Client: The target is a toxin, with this sequence: MKITFAYDKKAQKPHYLVRHRGVDKREFEEVFSGAMVVIGQRGSVLKAVGRTFRGRFLTVVFIRRGGDQYHVVTAWPSKRKQILLWHREMKRR

The starting antibody Fv is: VH: EVQLVQSGAEVKKPGESLKISCKGSGYTFTNRFIGWVRQMPGKGLEWMGMILLSSGNTRYSPSFQGQVTISADKSITTAYLQWSSLKASDTAMYYCARLPFNTNYKDPYPWGQGTLVTVSS VL: DIVMTQTPLSSPVTLGQPASISCRSSQSLEELGLPVFLSWLQQRPGQPPRLLIYKASDRASGVPDRFSGSGAGTDFTLKISRVEAEDVGVYYCMQSLQLPLTFGGGTKVEIK

Backbone model:
């Protein structure tokens, strides 16, 4: 699994850190290794919800670049509506 | 066939080091977490921790943090469990497994055959 | 840490008769009212554990329909409708709501 991040050149850090404090880089590995629920797509860009090992839900905007490669555009802690979509899908699966 | 295959039984003395292995085959394990589970003689199961093979991202049970090292070699789809200085109380069966955690339940959840570690003077 | 408590410790049963195993968690394993974070494992004598039940009630692939799981919140039950000789072993519940993953103490099923 390879994960790359869209960068904010001015802040010299990934976009997700500029907008959303407290998301650990390791949490993306947890989310991508587990079940994700796609809630949107525009071309090659996916928007999906996943659960971390501590039970935090992240909504991730990313591009899957073949195999185990992911390019994260941005991410944030999921809202209640998005968390409910994840649980509904896990019950259906 | 999807398998986790562990290294053979070990007989060691207190203070010796040890590294045991768990090799996955028949499935893409590199983007999955592999866990280590201890079973002391006549006792139940204890989760020790887990590792993502592709990155080495490791999570430990608080009871085992600092007591063991979990590592991986992704090029051979292998996880490791190691001690720098064995104690008699480390005598147990050790399993590697893929456990159902935040995951697709249609995936395989194999267990290794176990590695018996005996530590005695 | 979520403490998992199993009863009974041992369940001797007559061949062909039912067995029932209880698992209680120290806190709810439900998230948003859905019990998705409880599994049952079977460990036959001399063998590694295997996944038996996931999501509290769903049988893993290849598990006979005489095994059924139920429960919600903090109280879960594994039932074997008609115990067979191959069902001898130790059964563990496991929670996967949060780390560390924790197991019940085990219930030994044996033929009397």
């Amino acid at each position: 699994m390879k994960i790359t991040f869209a960068y904010d050149k001015k802040a010299q850090k990934p976009h997700y850190l500029v907008r959303h404090r407290g998301v650990d880089k390791r949490e993306f590995e947890e989310v991508f290794s587990g079940a994700m629920v796609v809630i949107g797509q525009r071309g090659s860009v996916l928007k999906a919800v996943g659960r971390t090992f501590r039970g935090r839900f992240l909504t991730v905007v990313f591009i899957r670049r073949g195999g185990d490669q992911y390019h994260v555009v941005t991410a944030w802690p999921s809202k209640r509506k998005q968390i409910l979509l994840w649980h509904r899908e896990m019950k259906r699966r | 066939e999807v398998q986790l295959v562990q290294s053979g039984a070990e007989v060691k003395k207190p203070g010796e080091s040890l590294k045991i292995s768990c090799k996955g085959s028949g499935y893409t394990f590199t983007n999955r977490f592999i866990g280590w589970v201890r079973q002391m003689p006549g006792k139940g199961l204890e989760w020790m921790g887990m590792i993502l093979l592709s990155s080495g991202n490791t999570r430990y049970s608080p009871s085992f943090q600092g007591q063991v090292t979990i590592s991986a070699d992704k090029s051979i789809t292998t996880a490791y469990l190691q001690w720098s200085s064995l104690k008699a109380s480390d005598t147990a069966m050790y399993y590697c497994a893929r456990l159902p955690f935040n995951t697709n339940y249609k995936d395989p959840y194999p267990w290794g055959q176990g590695t018996l570690v005996t530590v005695s003077s | 840490d979520i403490v998992m408590t199993q009863t009974p410790l041992s369940s001797p049963v007559t061949l062909g008769q039912p067995a029932s195993i209880s698992c209680r968690s120290s806190q709810s394993l439900e998230e948003l009212g859905l019990p998705v974070f409880l599994s049952w494992l079977q460990q036959r004598p001399g063998q590694p554990p295997r996944l038996l039940i996931y999501k509290a009630s769903d049988r893993a692939s290849g598990v006979p329909d005489r095994f059924s799981g139920s429960g919600a919140g903090t109280d879960f039950t594994l039932k074997i409708s008609r115990v067979e000789a191959e069902d001898v072993g130790v059964y563990y519940c496991m929670q996967s709501l949060q780390l560390p993953l924790t197991f019940g103490g085990g219930t030994k099923v044996e033929i009397k």

Consultant: Every structure and outcome here is a computed prediction, and none has been checked by experiment.

Client: Numbering sequentially along each chain, with HC and LC marking the antibody's heavy and light chains, how do HC T103L, LC E31L, LC L32Y and LC A56G fare together?

Consultant: LC E31 forms a salt bridge with toxin R51, hydrogen-bonds to H87 and rests against F57. LC L32 meets toxin L84 and H87, HC T103 grazes A35, and LC A56 has no steady partner. The variant ranks lower than the start, which remains the template, our best design so far. No reliable pose emerges; losing the charge pair is one plausible cause.

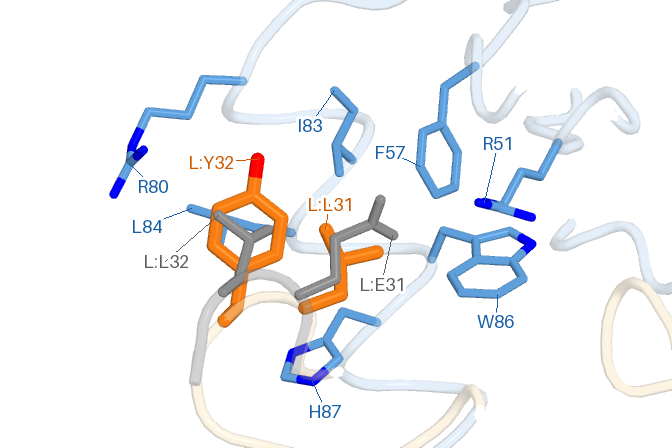
LC E31L and LC L32Y near toxin R51, L84 and H87, with old side chains gray, new ones orange and toxin residues blue. Only one of the repeated predictions is pictured each time, with dashes for its possible hydrogen bonds; some don't hold up in repeat predictions, and the text doesn't count them.

Client: What about HC N31D with HC N102S?

Consultant: HC N31 touches toxin M1 and hydrogen-bonds to D68. HC N102 bonds to the backbone of toxin A35, R51 and T52, and to R51's side chain. This pair is inferior by the score, and its placement is uncertain. Aspartate may repel D68, while serine may be too short for asparagine's bonds.

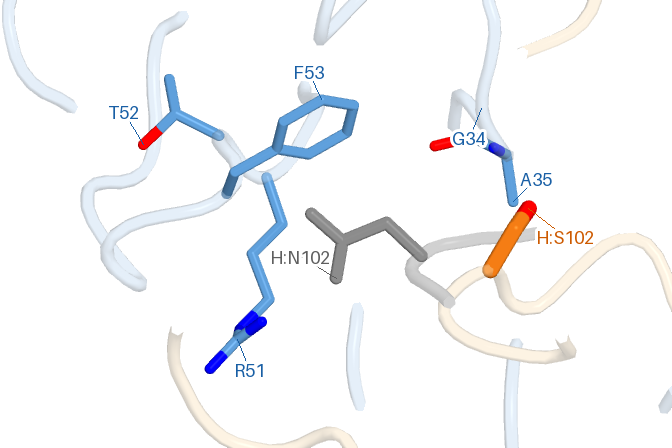
HC N102S, laid onto the earlier design's pose, near toxin A35, R51 and T52.

Client: And HC L52Y with HC S55Y?

Consultant: Both original residues meet toxin E29, leucine by packing and serine by a hydrogen bond. The variant ranks lower. Its contacts cannot be read with confidence, but two tyrosines may crowd this helix.

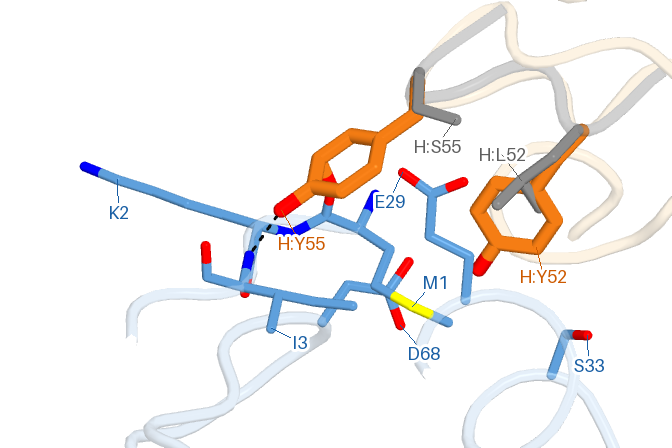
HC L52Y and HC S55Y near toxin M1, E29 and S33.

Client: How do HC T28R and HC Y105P compare?

Consultant: HC T28 only brushes toxin D68, and HC Y105 makes no lasting contact. The pair ranks higher and becomes the template. The proline now rests against toxin R93, while the arginine still only brushes D68. A stiffer loop or charge attraction could help, though their contributions cannot be separated.

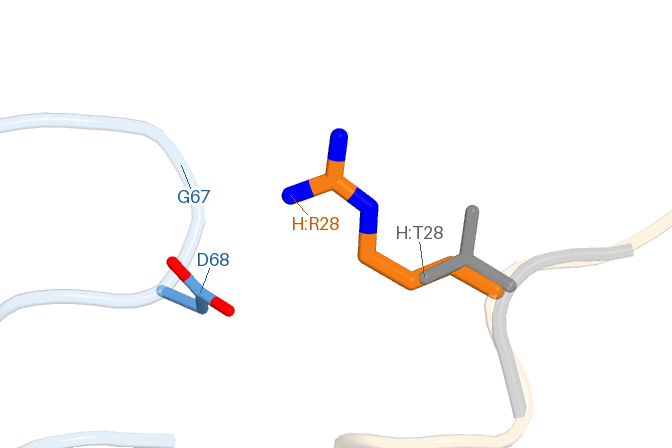
HC T28R near toxin G67 and D68.

Client: What happens with HC N102G and LC L32Y?

Consultant: HC N102 holds its network with toxin A35, R51 and T52, and LC L32 lies along I83, L84 and H87. The result is far inferior by the score, with no trustworthy pose. Glycine cannot supply side-chain bonds, and tyrosine may fit poorly against the helix.

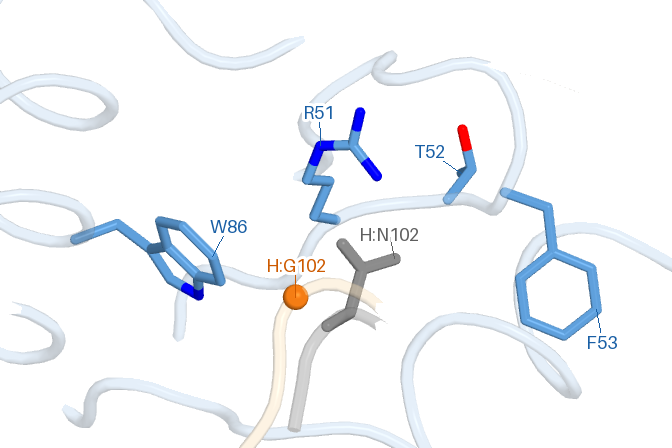
HC N102G near toxin R51, T52 and F53.

Client: Suppose the replacements are HC R28K, HC R59V, HC F101W and LC L99T?

Consultant: HC R28 grazes toxin D68. The other three all touch toxin F53, and HC R59 also pairs with E30, close to the like-charged R26. This variant ranks far lower and cannot be placed reliably. Reshaping the surroundings of F53 while removing a salt bridge is a likely burden.

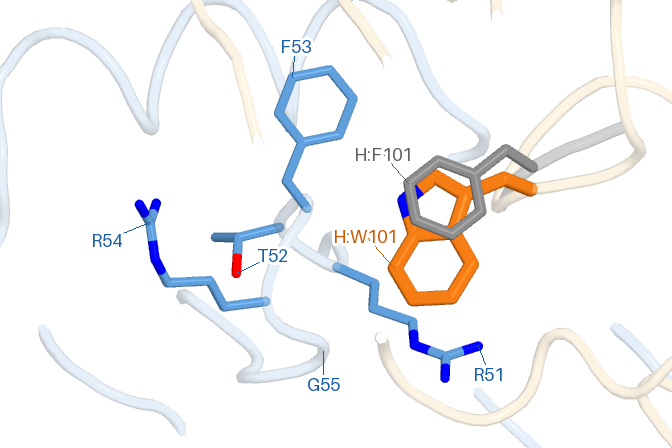
HC F101W near toxin R51, F53 and R54.

Client: What of HC N31R, HC L52F, HC P105S and LC S96E?

Consultant: On the toxin, HC N31 meets M1 and D68, HC L52 meets E29, HC P105 meets R93, and LC S96 skims R51. The combination ranks far below the template. With the pose unresolved, crowding by the larger residues and loss of proline's rigidity are only guesses.

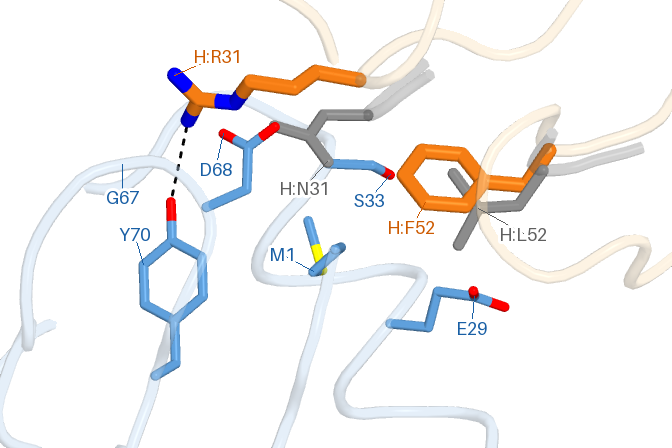
HC N31R and HC L52F near toxin M1, E29 and D68.

Client: And HC S55H with HC N102W?

Consultant: HC S55 hydrogen-bonds to toxin E29, and HC N102 to A35, R51 and T52. By the score, this is far inferior. No dependable arrangement is predicted; tryptophan probably cannot reproduce the bonds of a compact amide.

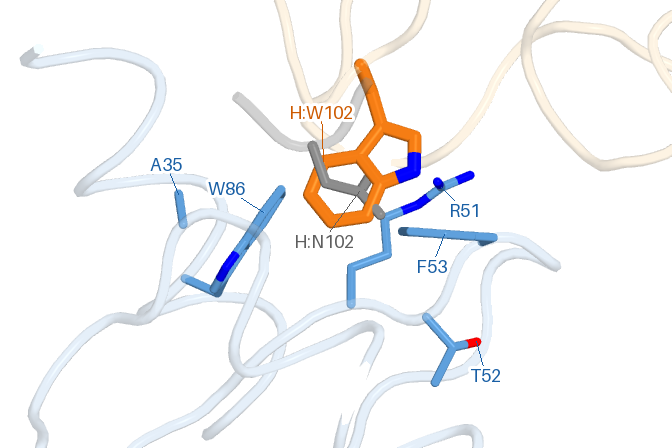
HC N102W near toxin A35, R51 and T52.

Client: How does HC N102G do alongside LC F37D?

Consultant: Both original residues lean on toxin R51, the asparagine adding its hydrogen bonds. The variant ranks much lower, and its pose is doubtful. Aspartate might seem a natural partner for R51, but any attraction apparently fails to offset losing the amide and the ring.

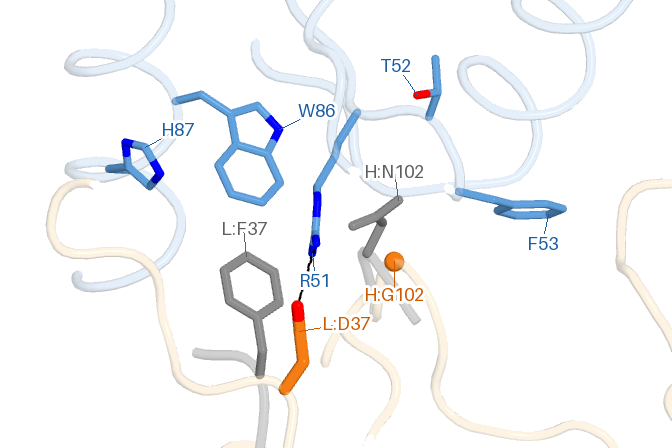
HC N102G and LC F37D near toxin R51, W86 and H87.

Client: What about HC N102S with LC L97F?

Consultant: LC L97 bonds to toxin R51 through its backbone, sharing that partner with HC N102. This pair is far inferior by the score and yields no clear interface. Phenylalanine could in principle keep a backbone bond, so suspicion falls on the serine, although added bulk may matter too.

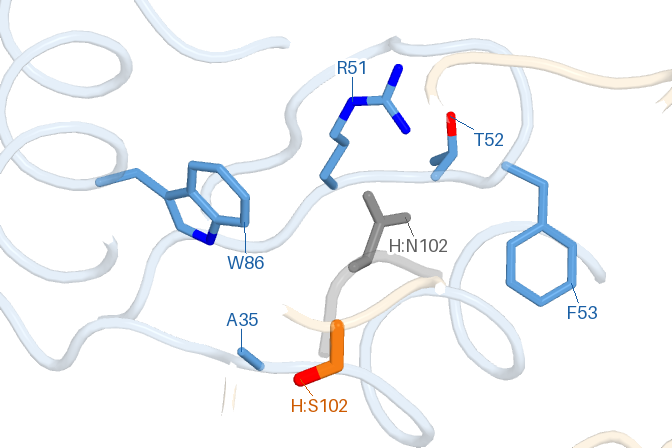
HC N102S near toxin A35, R51 and T52.

Client: And HC F101L with HC N102E?

Consultant: HC F101 sits against toxin F53, next to HC N102's bonds with R51 and T52. The variant ranks far lower, without a credible pose. Leucine gives up aromatic packing, and glutamate is longer than asparagine and lacks its side-chain hydrogen-bond donor; either could hurt.

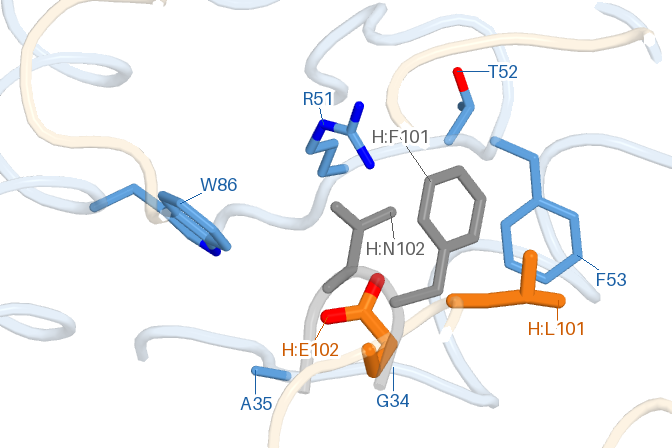
HC F101L and HC N102E near toxin R51, T52 and F53.

Client: What do HC R32K and HC L52I do?

Consultant: HC R32 lightly touches toxin F32 and S33, while HC L52 lies against E29. This variant ranks far higher and is the new template. Isoleucine reaches toxin S33 and F53 as well as E29, and lysine just skims S33. HC F33 loses contact with toxin S33, and LC L32 with H87. Isoleucine's branching plausibly fits better than leucine or the aromatic rings, but the lysine may share the credit.

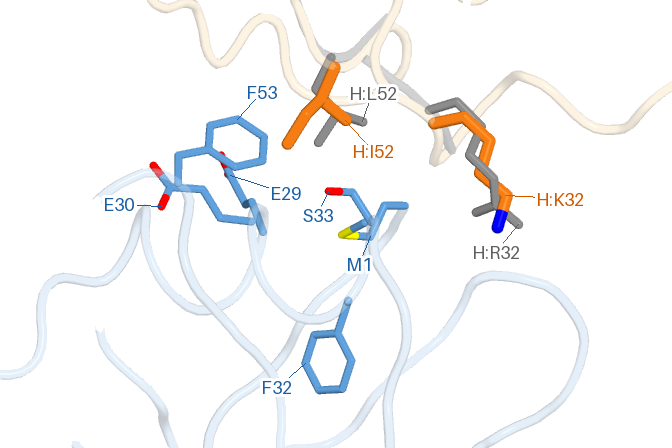
HC L52I and HC R32K near toxin E29, S33 and F53.

Client: How about HC R28K with LC F37L?

Consultant: In this template, HC R28 forms a salt bridge with toxin D68, and LC F37 presses against R51. The pair is inferior by the score. Neither new residue keeps a steady contact, suggesting that both fall short of their partners.

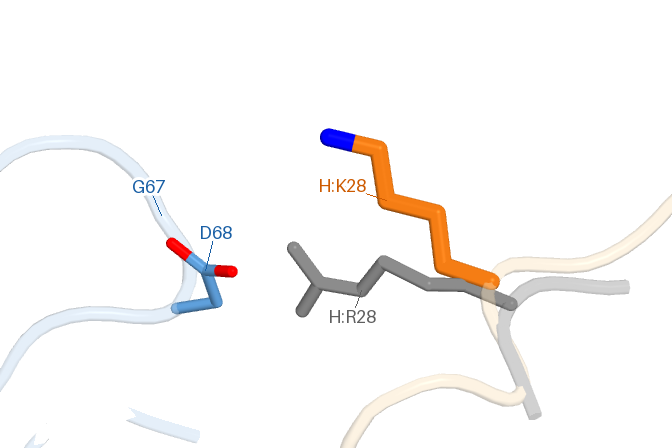
HC R28K near toxin G67 and D68.

Client: What follows from HC N102L, LC E31Y, LC K55Y and LC L99Y?

Consultant: HC N102 and LC E31 both engage toxin R51, LC K55 bonds to the backbone of M90, K91 and R93, and LC L99 touches F53. The set ranks far lower. HC L102 keeps the backbone bond to toxin A35 but merely packs against R51, T52 and F53. LC Y31 trades the salt bridge for contact with I83, LC Y55 hardly reaches M90, and LC Y99 meets F53 and R54. The new packing seems a poor substitute for the lost polar bonds.

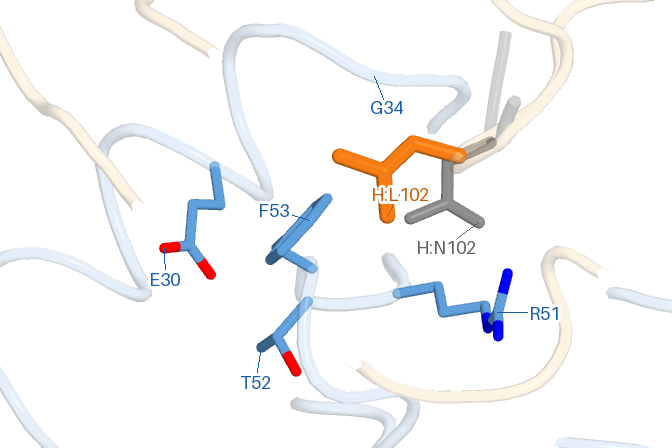
HC N102L near toxin R51, T52 and F53.

Client: And HC T58A, LC L34V, LC F37N and LC L99H?

Consultant: The backbone of HC T58 bonds to toxin R26. LC L34 contacts toxin H87 and K91, LC F37 contacts R51, and LC L99 contacts F53. This variant is superior by the score and becomes the template. Histidine keeps the F53 packing and adds a backbone-to-backbone bond there. Alanine loses R26, valine retains only H87, and asparagine just grazes R51. Elsewhere, HC S54 gains a backbone bond to toxin M1 and HC R59 a salt bridge with E29, while HC F33 leaves F53. The added bonds may outweigh the losses, but no single replacement can be credited.

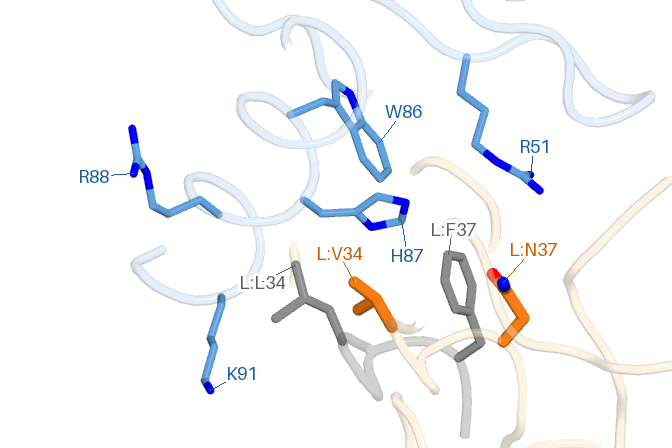
LC L34V and LC F37N near toxin R51, H87 and K91.

Client: Which design is best overall?

Consultant: The one carrying HC T28R, R32K, L52I, T58A and Y105P with LC L34V, F37N and L99H. It ranks far higher than the start, and its interface is predicted with confidence. Its sequence is: VH: EVQLVQSGAEVKKPGESLKISCKGSGYRFTNKFIGWVRQMPGKGLEWMGMIILSSGNARYSPSFQGQVTISADKSITTAYLQWSSLKASDTAMYYCARLPFNTNPKDPYPWGQGTLVTVSS VL: DIVMTQTPLSSPVTLGQPASISCRSSQSLEELGVPVNLSWLQQRPGQPPRLLIYKASDRASGVPDRFSGSGAGTDFTLKISRVEAEDVGVYYCMQSLQHPLTFGGGTKVEIK

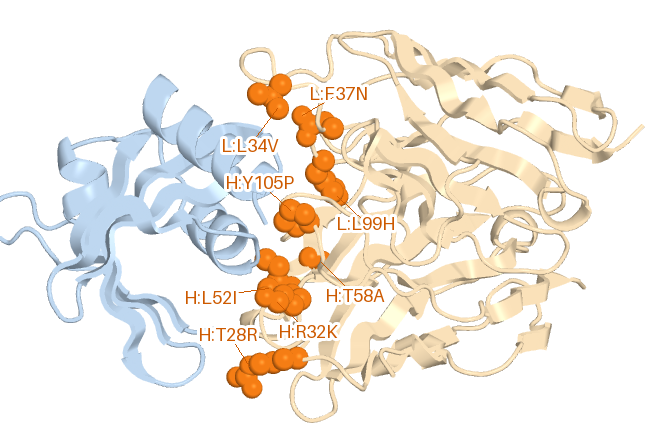
The whole final complex, with the toxin pale blue, the antibody pale orange and side chains that differ from the start as orange spheres.

Client: So what does this target want from a binder?

Consultant: The predictions favor polar partners for toxin R51 and its neighboring backbone: a compact amide at HC 102 and an acid at LC 31. Around toxin F53 they favor close packing from HC M50, HC I52, HC F101 and LC H99. Arginines at HC 28 and HC 59 complement the acidic toxin residues D68, E29 and E30. HC N31 adds hydrogen bonds to toxin D68 and Y70, LC L32 covers I83 and L84, and HC P105 rests against M90 and R93.

They disfavor aromatic bulk at HC 52 or LC 32, lysine at HC 28, and trading polar bonds for packing alone. Every variant replacing HC N102 or LC E31 ranks lower, whereas the ring at LC 37 appears dispensable in a suitable combination. Since replacements always come in groups, each of these preferences remains an inference.